A protein surface that mixes aromatic rings and methionines with acidic side chains poses a double problem. A binder must fit the nonpolar groups closely enough to displace water, while leaving the carboxylates either solvated or paired. The target here, a YlbF family regulator from Pelotomaculum, presents such a surface on its helices.

Target sequence: MSEAILNKARELGLELSNSKEFQNVREAEMRMMQNPEAQSILQEFYSLQHALQSMQAQGLPLSESQQIEFADCQKRMFNNPYINNFFQAQEKFETILDQVNKIISDFIGIGGGCGSEDECHPGHDCGCGCS

The starting design, a 72-residue minibinder: SPAAPRPGETPEERKRRLMRLYMRLVKLRMKKSAIIEAAEANGGKVSPADQAELNSLQQKMDETIDAIQALQ

This is the structural model for those sequences.
């Protein structure tokens, strides 16, 4: 019944947490956080993104200088090998989650609230059963 | 999965979770920009498949923003 479904979800969660793809994300994050240059870029990004979220919540536009500053920071993030490796590892794991979501959706066929493979991610309520 | 603060979570752990959400938001924004730029290079027309992808990416961005707000 529902207990059997929940047990399968727990088994899936264990397999995902033990997967090479997930372990690569964890390892890439650790290396990124230990690298001084990557940490410096991430701290700058955190401050800019935090300010951006606050301004957008108030309906305030970004200044031209803020747009340039943010774009420059993003460029440095993606050019940093540690940060870029983290993004790449994360993308591979998200592909696995998307594939899991598609398998589930194919079986039930009626995914009104779960019509997207991307709704099934670790940080959010997901109708596809992936977390 | 918990967007809200967890019992016993340190401030440093919360900051790392927030950082991951911010990084996810940047990645989603970059994916949308790539689709739009490709469409502009191809005459400005967004295919139905690309439009579906844009909608999916926007939904993920909205969910990420909600998680960020719940964490603050």
């Amino acid at each position: 019944m529902s207990e059997a479904i929940l047990n399968k979800a727990r088994e899936l969660g264990l397999e995902l947490s033990n997967s090479k793809e997930f372990q690569n994300v964890r390892e890439a994050e650790m290396r990124m956080m230990q690298n001084p240059e990557a940490q410096s870029i991430l701290q700058e990004f955190y401050s800019l993104q935090h300010a951006l979220q606050s301004m957008q919540a108030q309906g305030l536009p970004l200044s031209e200088s803020q747009q340039i500053e943010f774009a420059d920071c993003q460029k440095r993030m993606f050019n940093n090998p540690y940060i870029n490796n983290f993004f790449q590892a994360q993308e591979k794991f998200e592909t696995i989650l998307d594939q899991v979501n598609k398998i589930i959706s194919d079986f039930i066929g009626i995914g009104g609230g779960c019509g997207s493979e991307d709704e099934c991610h670790p940080g959010h309520d997901c109708g596809c059963g992936c977390s | 999965s918990p967007a809200a603060p967890r019992p016993g979570e340190t401030p440093e752990e919360r900051k790392r979770r927030l950082m991951r959400l911010y990084m996810r938001l940047v990645k989603l924004r970059m994916k949308k920009s790539a689709i739009i730029e490709a469409a502009e290079a191809n005459g400005g027309k967004v295919s139905p498949a690309d439009q579906a992808e844009l909608n999916s990416l926007q939904q993920k961005m909205d969910e990420t923003i909600d998680a960020i707000q719940a964490l603050q």

All structures and binding effects described here come from computation, and it would take experiments to confirm them.

The starting binder engages the target through helix 1. Its K15 and L18 lie against target Y46, while its M19, Y22, M23, V26 and M30 cover a largely nonpolar patch that includes target L42, F45, Y46, F78, F86 and F87. Binder R16 and R20 form salt bridges with target E29, and binder R24, K27 and K31 pair with target E91, E94 or both. Each variant is made from, and compared with, the best design so far, called the incumbent.

## Variant 1: A3V

The A3V variant of the binder is predicted to keep its affinity. Position 3 lies in the N-terminal loop, where neither alanine nor valine makes a lasting contact with the target, so the added nonpolar surface probably has nothing to cover. The starting design remains the incumbent.

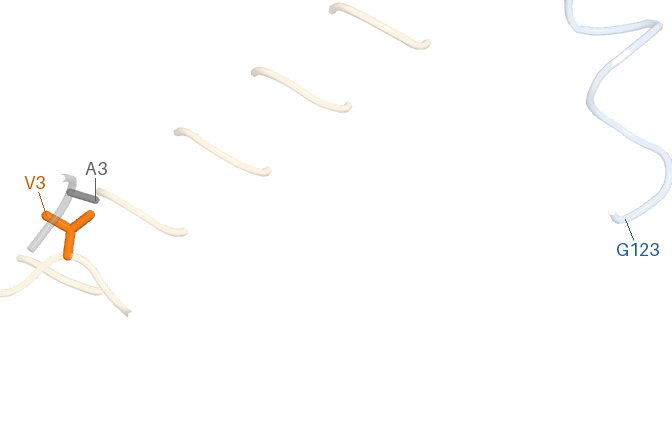
A3V near target G123, with the old side chain in gray, the new one in orange and the target in blue. Only one of the repeated predictions is pictured each time, with dashes for its possible hydrogen bonds; the text follows the consensus of the predictions, so the two can differ.

## Variant 2: L18F

Predicted affinity after L18F stands far below that of the incumbent. Leucine at this helix 1 position rests on target Y46, but with phenylalanine the binder cannot be placed reliably on the target. Aromatic rings can pair well, given room and a suitable angle. This position may offer neither, although there is no dependable structure to show it. L18 stays.

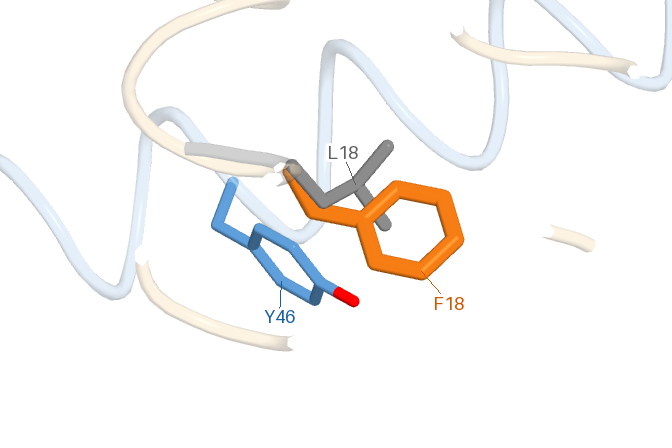
L18F laid onto the earlier design's pose, beside target Y46.

## Variant 3: V26Y

The computed affinity conferred by V26Y trails that of the incumbent. Valine, in helix 1, meets target F45, Q74 and F78. Tyrosine keeps these partners and reaches target F87, while binder M23 loses target M77. The ring may be too bulky for the space, disturbing its neighbors even as it extends its own contacts. The mutation is dropped.

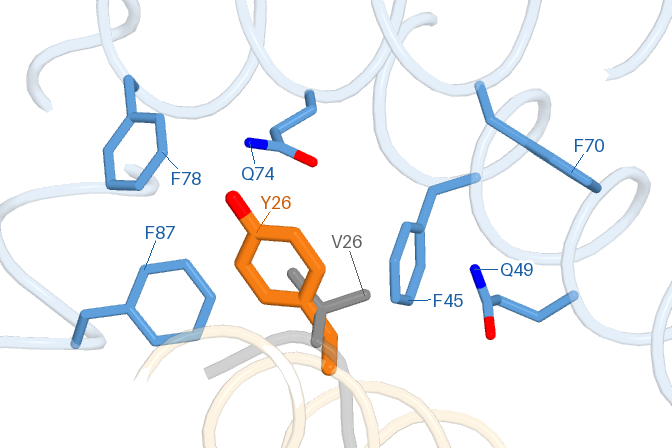
V26Y among target F45, Q74, F78 and F87.

## Variant 4: Q59R

Variant Q59R, modelled against the target, shows a gain in affinity. Position 59 is in helix 2, and neither glutamine nor arginine holds a steady contact there, so the contacts do not explain the result. Extra positive charge near an acidic target is one possible cause. R59 is carried forward in the new incumbent.

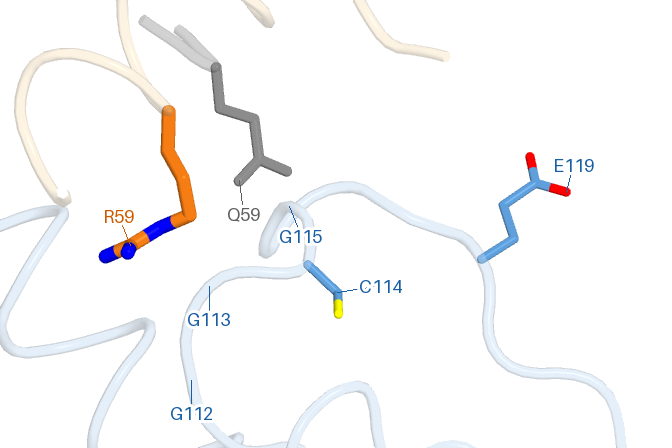
Q59R with target G112, G113, C114, G115 and E119.

## Variant 5: M19I

When M19I is introduced into the incumbent, predicted binding holds steady. Methionine, in helix 1, lies against target L42, F45 and Y46. With isoleucine the binder docks differently, and the residue meets target M32, M33 and Q39 instead. The new packing may compensate for the old, so a level outcome need not mean an unchanged interface. M19 is kept.

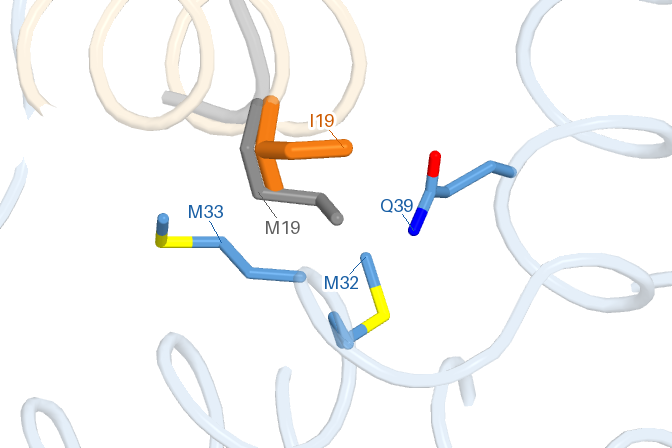
M19I with target M32, M33 and Q39, the old binder laid onto the new pose.

## Variant 6: E63D

E63D retains about the incumbent's computed affinity. The mutation shortens a helix 2 side chain by a methylene and preserves its negative charge. Neither residue engages the target persistently, which fits the neutral result, and the incumbent is unchanged.

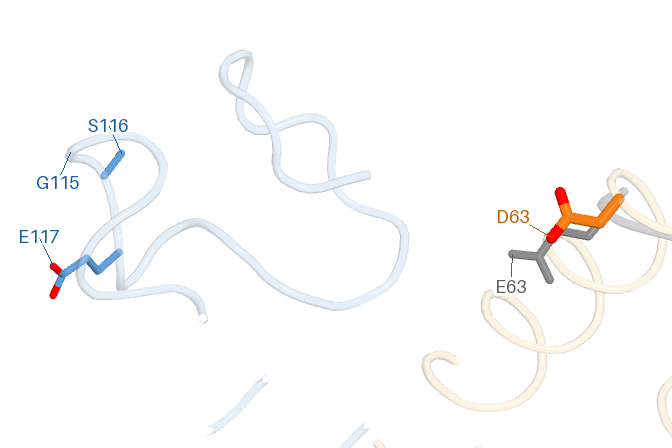
E63D with target G115, S116 and E117.

## Variant 7: L18I

The L18I variant is predicted to lose affinity. Isoleucine still touches target Y46, but the incumbent's salt bridge from binder K60 to target D98 disappears. Isoleucine branches closer to the backbone than leucine and suits a helix less well. Together with L18F, this suggests that leucine's shape matters here as well as its hydrophobicity. Leucine stays.

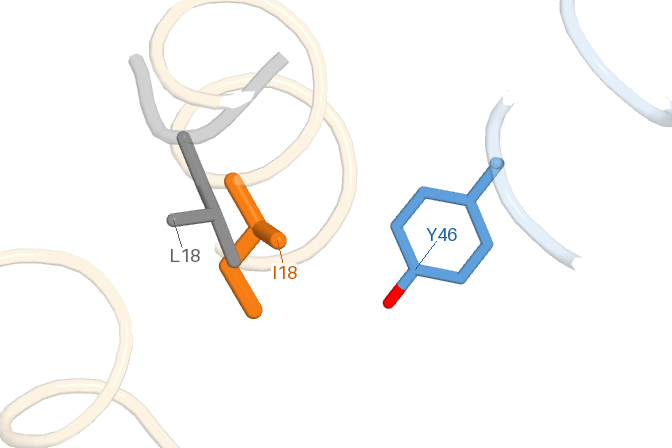
L18I beside target Y46.

## Variant 8: R24I

Modelled affinity after R24I falls below that of the incumbent. Arginine reaches from helix 1 to form a salt bridge with target E94, whereas the short, uncharged isoleucine finds no stable partner. The binder shifts: its K15, M19 and M23 lose target Y46, F45 and M77 respectively, although its I65 picks up target Q53. The charge pair may help to position the helix, and R24 is retained.

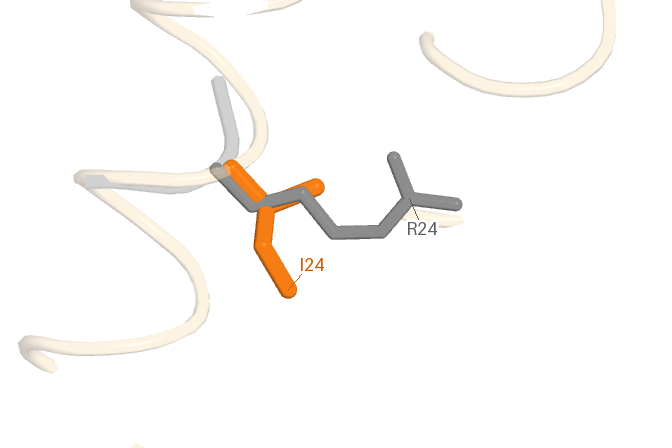
R24I with the old binder laid onto the new pose and no target residue near enough to draw.

## Variant 9: M19V

The predicted affinity conferred by M19V trails the incumbent's by a wide margin. Valine gives up methionine's packing on target L42, F45 and Y46 and only grazes target M32 and M33. As the pose shifts, binder K15 and L18 leave target Y46, and binder V26 leaves target Q74. New contacts, including binder M23 with target I83 and binder L25 with target Q49, apparently fail to compensate. Since the similarly branched isoleucine is tolerated, valine's shorter reach is the likelier problem. M19 stays.

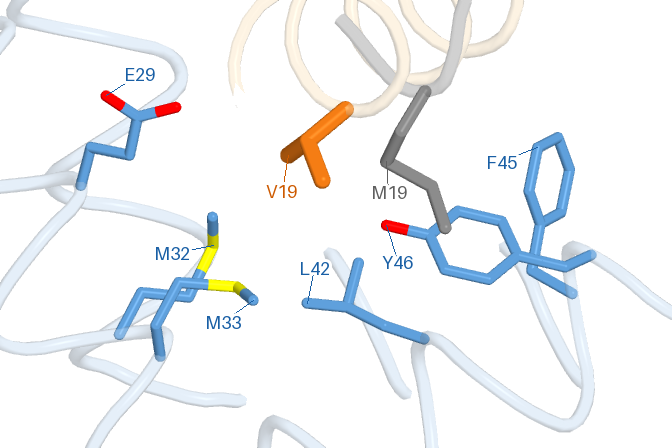
M19V with target M32, M33, L42, F45 and Y46.

## Variant 10: Y22K

Variant Y22K shows a computed loss in affinity. In the incumbent, this helix 1 tyrosine lies against target F45, Y46, Q49 and Q53 and hydrogen-bonds to Q53. Lysine keeps only F45, while binder K15 and L18 lose target Y46 and binder M19 loses target L42. A flexible, charged chain seems a poor substitute for a broad ring with a polar tip, and it is not adopted.

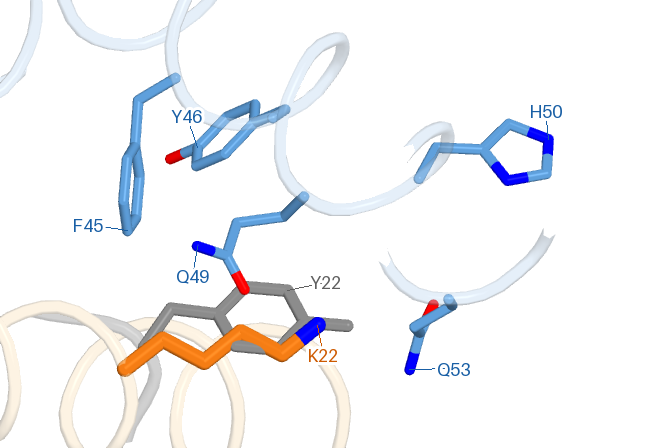
Y22K with target F45, Y46, Q49, H50 and Q53.

## Variant 11: Y22N and R24K

When Y22N and R24K are introduced together, predicted binding declines sharply. No trustworthy pose emerges, so the fate of the tyrosine's contacts and of the salt bridge to target E94 cannot be read. Asparagine removes the ring, while lysine keeps the charge but alters its reach and geometry. This variant alone cannot apportion the loss, and neither mutation is kept.

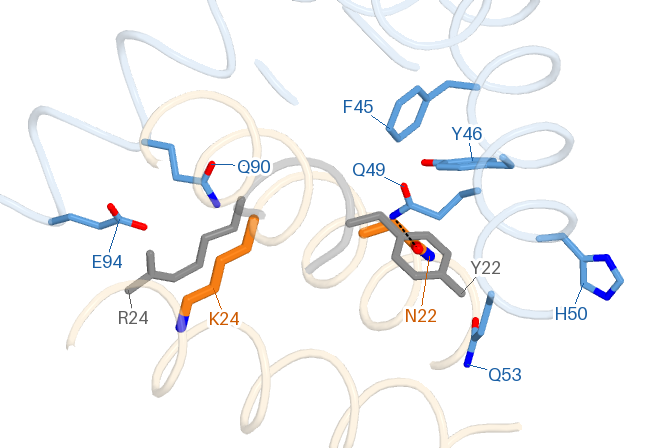
Y22N and R24K with target F45, Y46, Q49, H50, Q53, Q90 and E94.

## Variant 12: Q72N

Q72N leaves the expected affinity about where it is. The binder's C-terminal glutamine hydrogen-bonds to target Q53, and the shorter asparagine makes no lasting contact. A bond at a mobile chain end competes with water and probably contributes little. The incumbent stands.

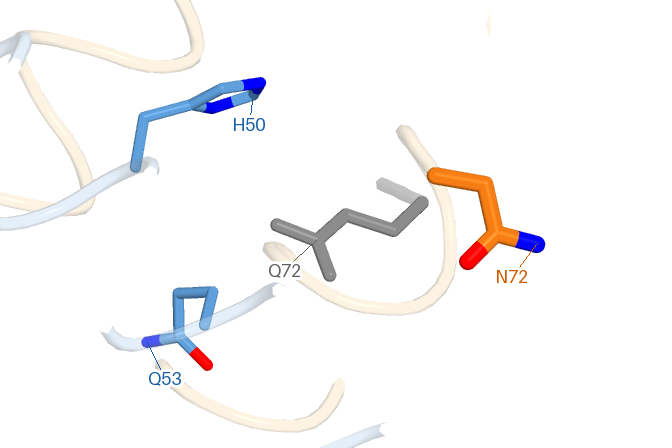
Q72N near target H50 and Q53.

## Variant 13: Y22N

The Y22N variant loses a great deal of predicted affinity. Of the tyrosine's target partners, asparagine touches only Q49, and the hydrogen bond to Q53 is gone. Binder M19 also loses target F45, and binder K27 loses target F87. Y22N is thus sufficient for a large loss without R24K. As with lysine, the likely cause is the missing ring, whose surface a small amide cannot replace. Y22 stays.

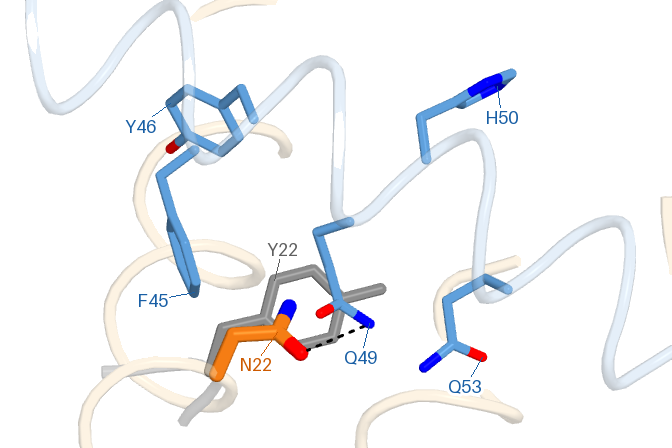
Y22N with target F45, Y46, Q49, H50 and Q53.

## Variant 14: Q72R

Computed affinity after Q72R stands level with that of the incumbent. The binder adopts a different pose, in which the terminal arginine rests on target Y46 and the hydrogen bond to target Q53 is absent. That bond again appears dispensable, but the replacement offers no clear advantage and is not carried forward.

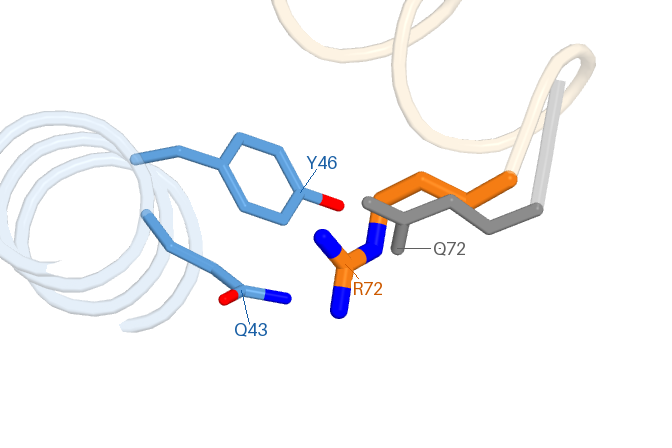
Q72R with target Q43 and Y46, the old binder laid onto the new pose.

## Variant 15: V26A

The predicted affinity conferred by V26A exceeds that of the incumbent. Valine at this stage contacts target F45, Q74, F78 and F87, whereas alanine touches only F45. Binder M19 also loses target F45, and binder M23 loses target M77, so the contacts alone do not account for the gain. Given the loss with tyrosine, a reasonable inference is that space is tight and a methyl group lets the helix settle with less strain. Alanine's strong helix preference may also help. A26 joins R59 in the new incumbent.

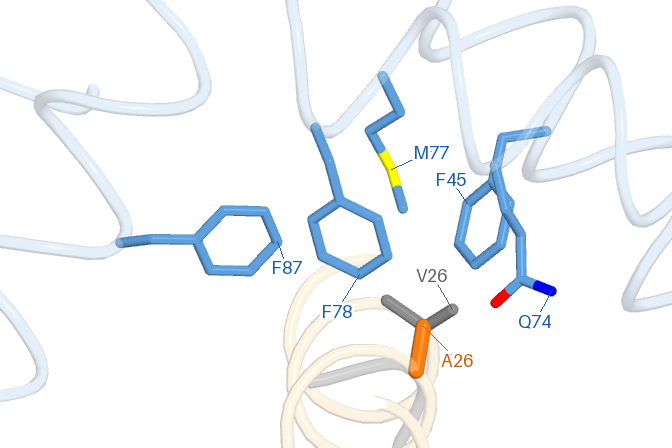
V26A among target F45, Q74, M77, F78 and F87.

## Variant 16: L18Q and M19Y

The variant combining L18Q and M19Y shows a modelled loss in affinity. In the incumbent, both original residues touch target Y46, and the methionine also meets target L42. The variant docks differently, with glutamine disengaged and tyrosine against target M33, Q39, L42 and Q43, hydrogen-bonded to Q43. Losing nonpolar cover on Y46 may outweigh these additions, but the effects of the mutations cannot be separated. Both are dropped.

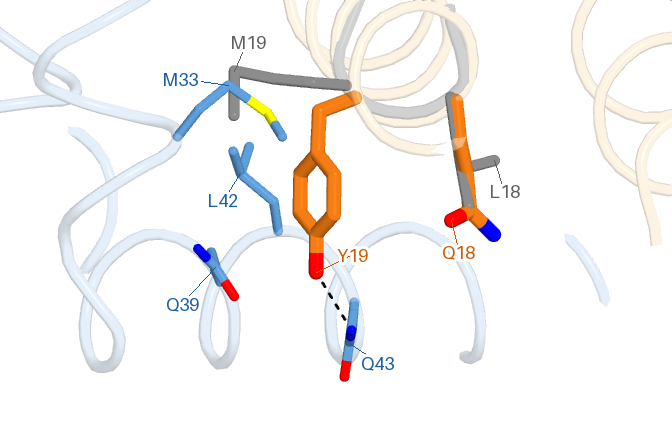
L18Q and M19Y with target M33, Q39, L42 and Q43, the old binder laid onto the new pose.

## Variant 17: M23V

When M23V is introduced, predicted binding declines. Methionine extends from helix 1 into a hydrophobic cluster formed by target M32, L42, F45, F86 and F87. Valine retains all but F45, though in a different pose. A long, flexible side chain probably fills this space in a way that a short, branched one cannot. M23 is kept.

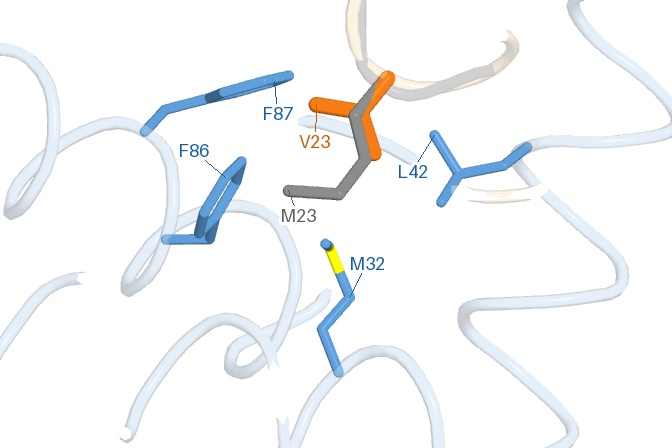
M23V with target M32, L42, F86 and F87, the old binder laid onto the new pose.

## Variant 18: A26R

With A26R, computed affinity is greatly diminished relative to the incumbent. Alanine sits against target F45, but the arginine variant yields no credible docking arrangement. A large, charged group would be costly to bury among phenylalanines, which agrees with the idea of a cramped, mostly nonpolar site. A26 stays.

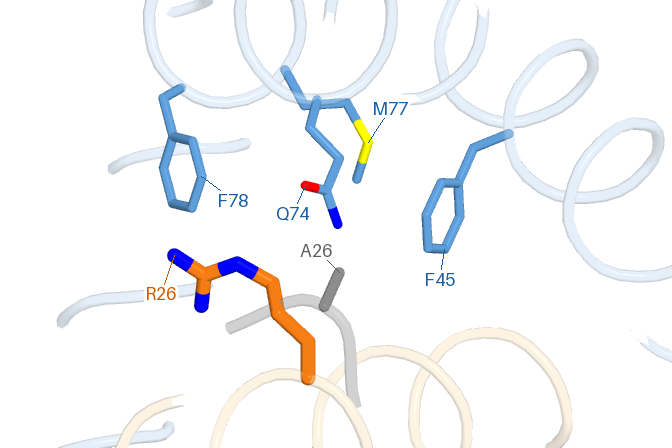
A26R with target F45, Q74, M77 and F78.

## Variant 19: R20Y and M30K

The variant carrying R20Y and M30K, both in helix 1, is predicted to gain affinity. At position 20, tyrosine replaces arginine's salt bridge to target E29 with a hydrogen bond and packing, and it maintains contact with target F86. At position 30, lysine rests on target F78 as methionine does. The pose shifts, and binder M19 loses target L42.

Tyrosine plausibly suits a boundary between acidic and aromatic residues, while lysine can lay its methylenes on a ring and leave its charge in water. Neither mutation is tested alone, so the gain belongs to the pair, and both are kept.

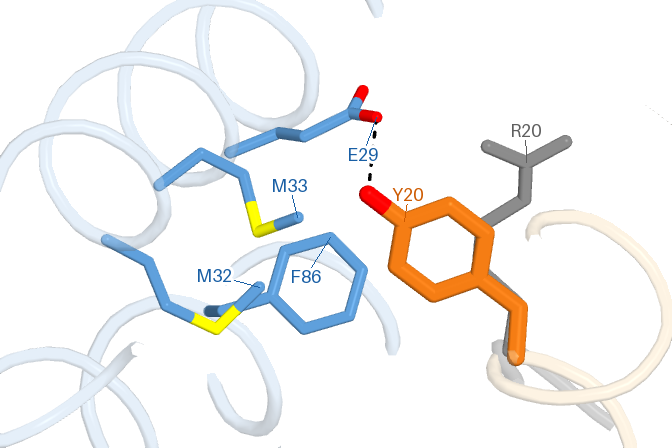
R20Y with target E29, M32, M33 and F86.

## The final design

The best design overall carries R20Y, V26A, M30K and Q59R. Its predicted affinity is far above that of the starting design, and its interface is modelled with confidence.

Final sequence: SPAAPRPGETPEERKRRLMYLYMRLAKLRKKKSAIIEAAEANGGKVSPADQAELNSLQRKMDETIDAIQALQ

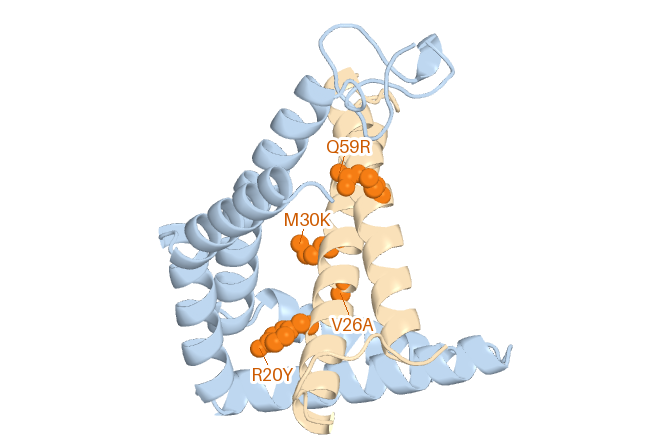
The final complex, with the target in pale blue, the binder in pale orange and side chains that differ from the start as orange spheres.

## What this target wants from a binder

The predictions favor a helix whose side chains match the target's aromatic patch in size and shape. Binder position 18 prefers leucine against target Y46. Position 22 prefers tyrosine, which in the final design spans target F45, Y46, Q49 and H50 and hydrogen-bonds to H50. Position 23 prefers methionine's reach into the cluster around target F86 and F87. Methionine also serves at 19, where isoleucine is tolerated in another pose, and position 26 does best with a small alanine against target F45.

Around this core, the favored design pairs binder R24 with target E94, binder K31 with target E91, and binder K60 with target E94 and D98, although only R24 among these is tested. Tyrosine at 20 and lysine at 30 are favored together, and arginine at 59 is favored without an evident contact. The mutations tried at binder positions 3, 63 and 72 make little difference.

The predictions argue against bulky residues at 26, valine at 19 or 23, phenylalanine or isoleucine at 18, and the loss of the ring at 22 or the charge at 24.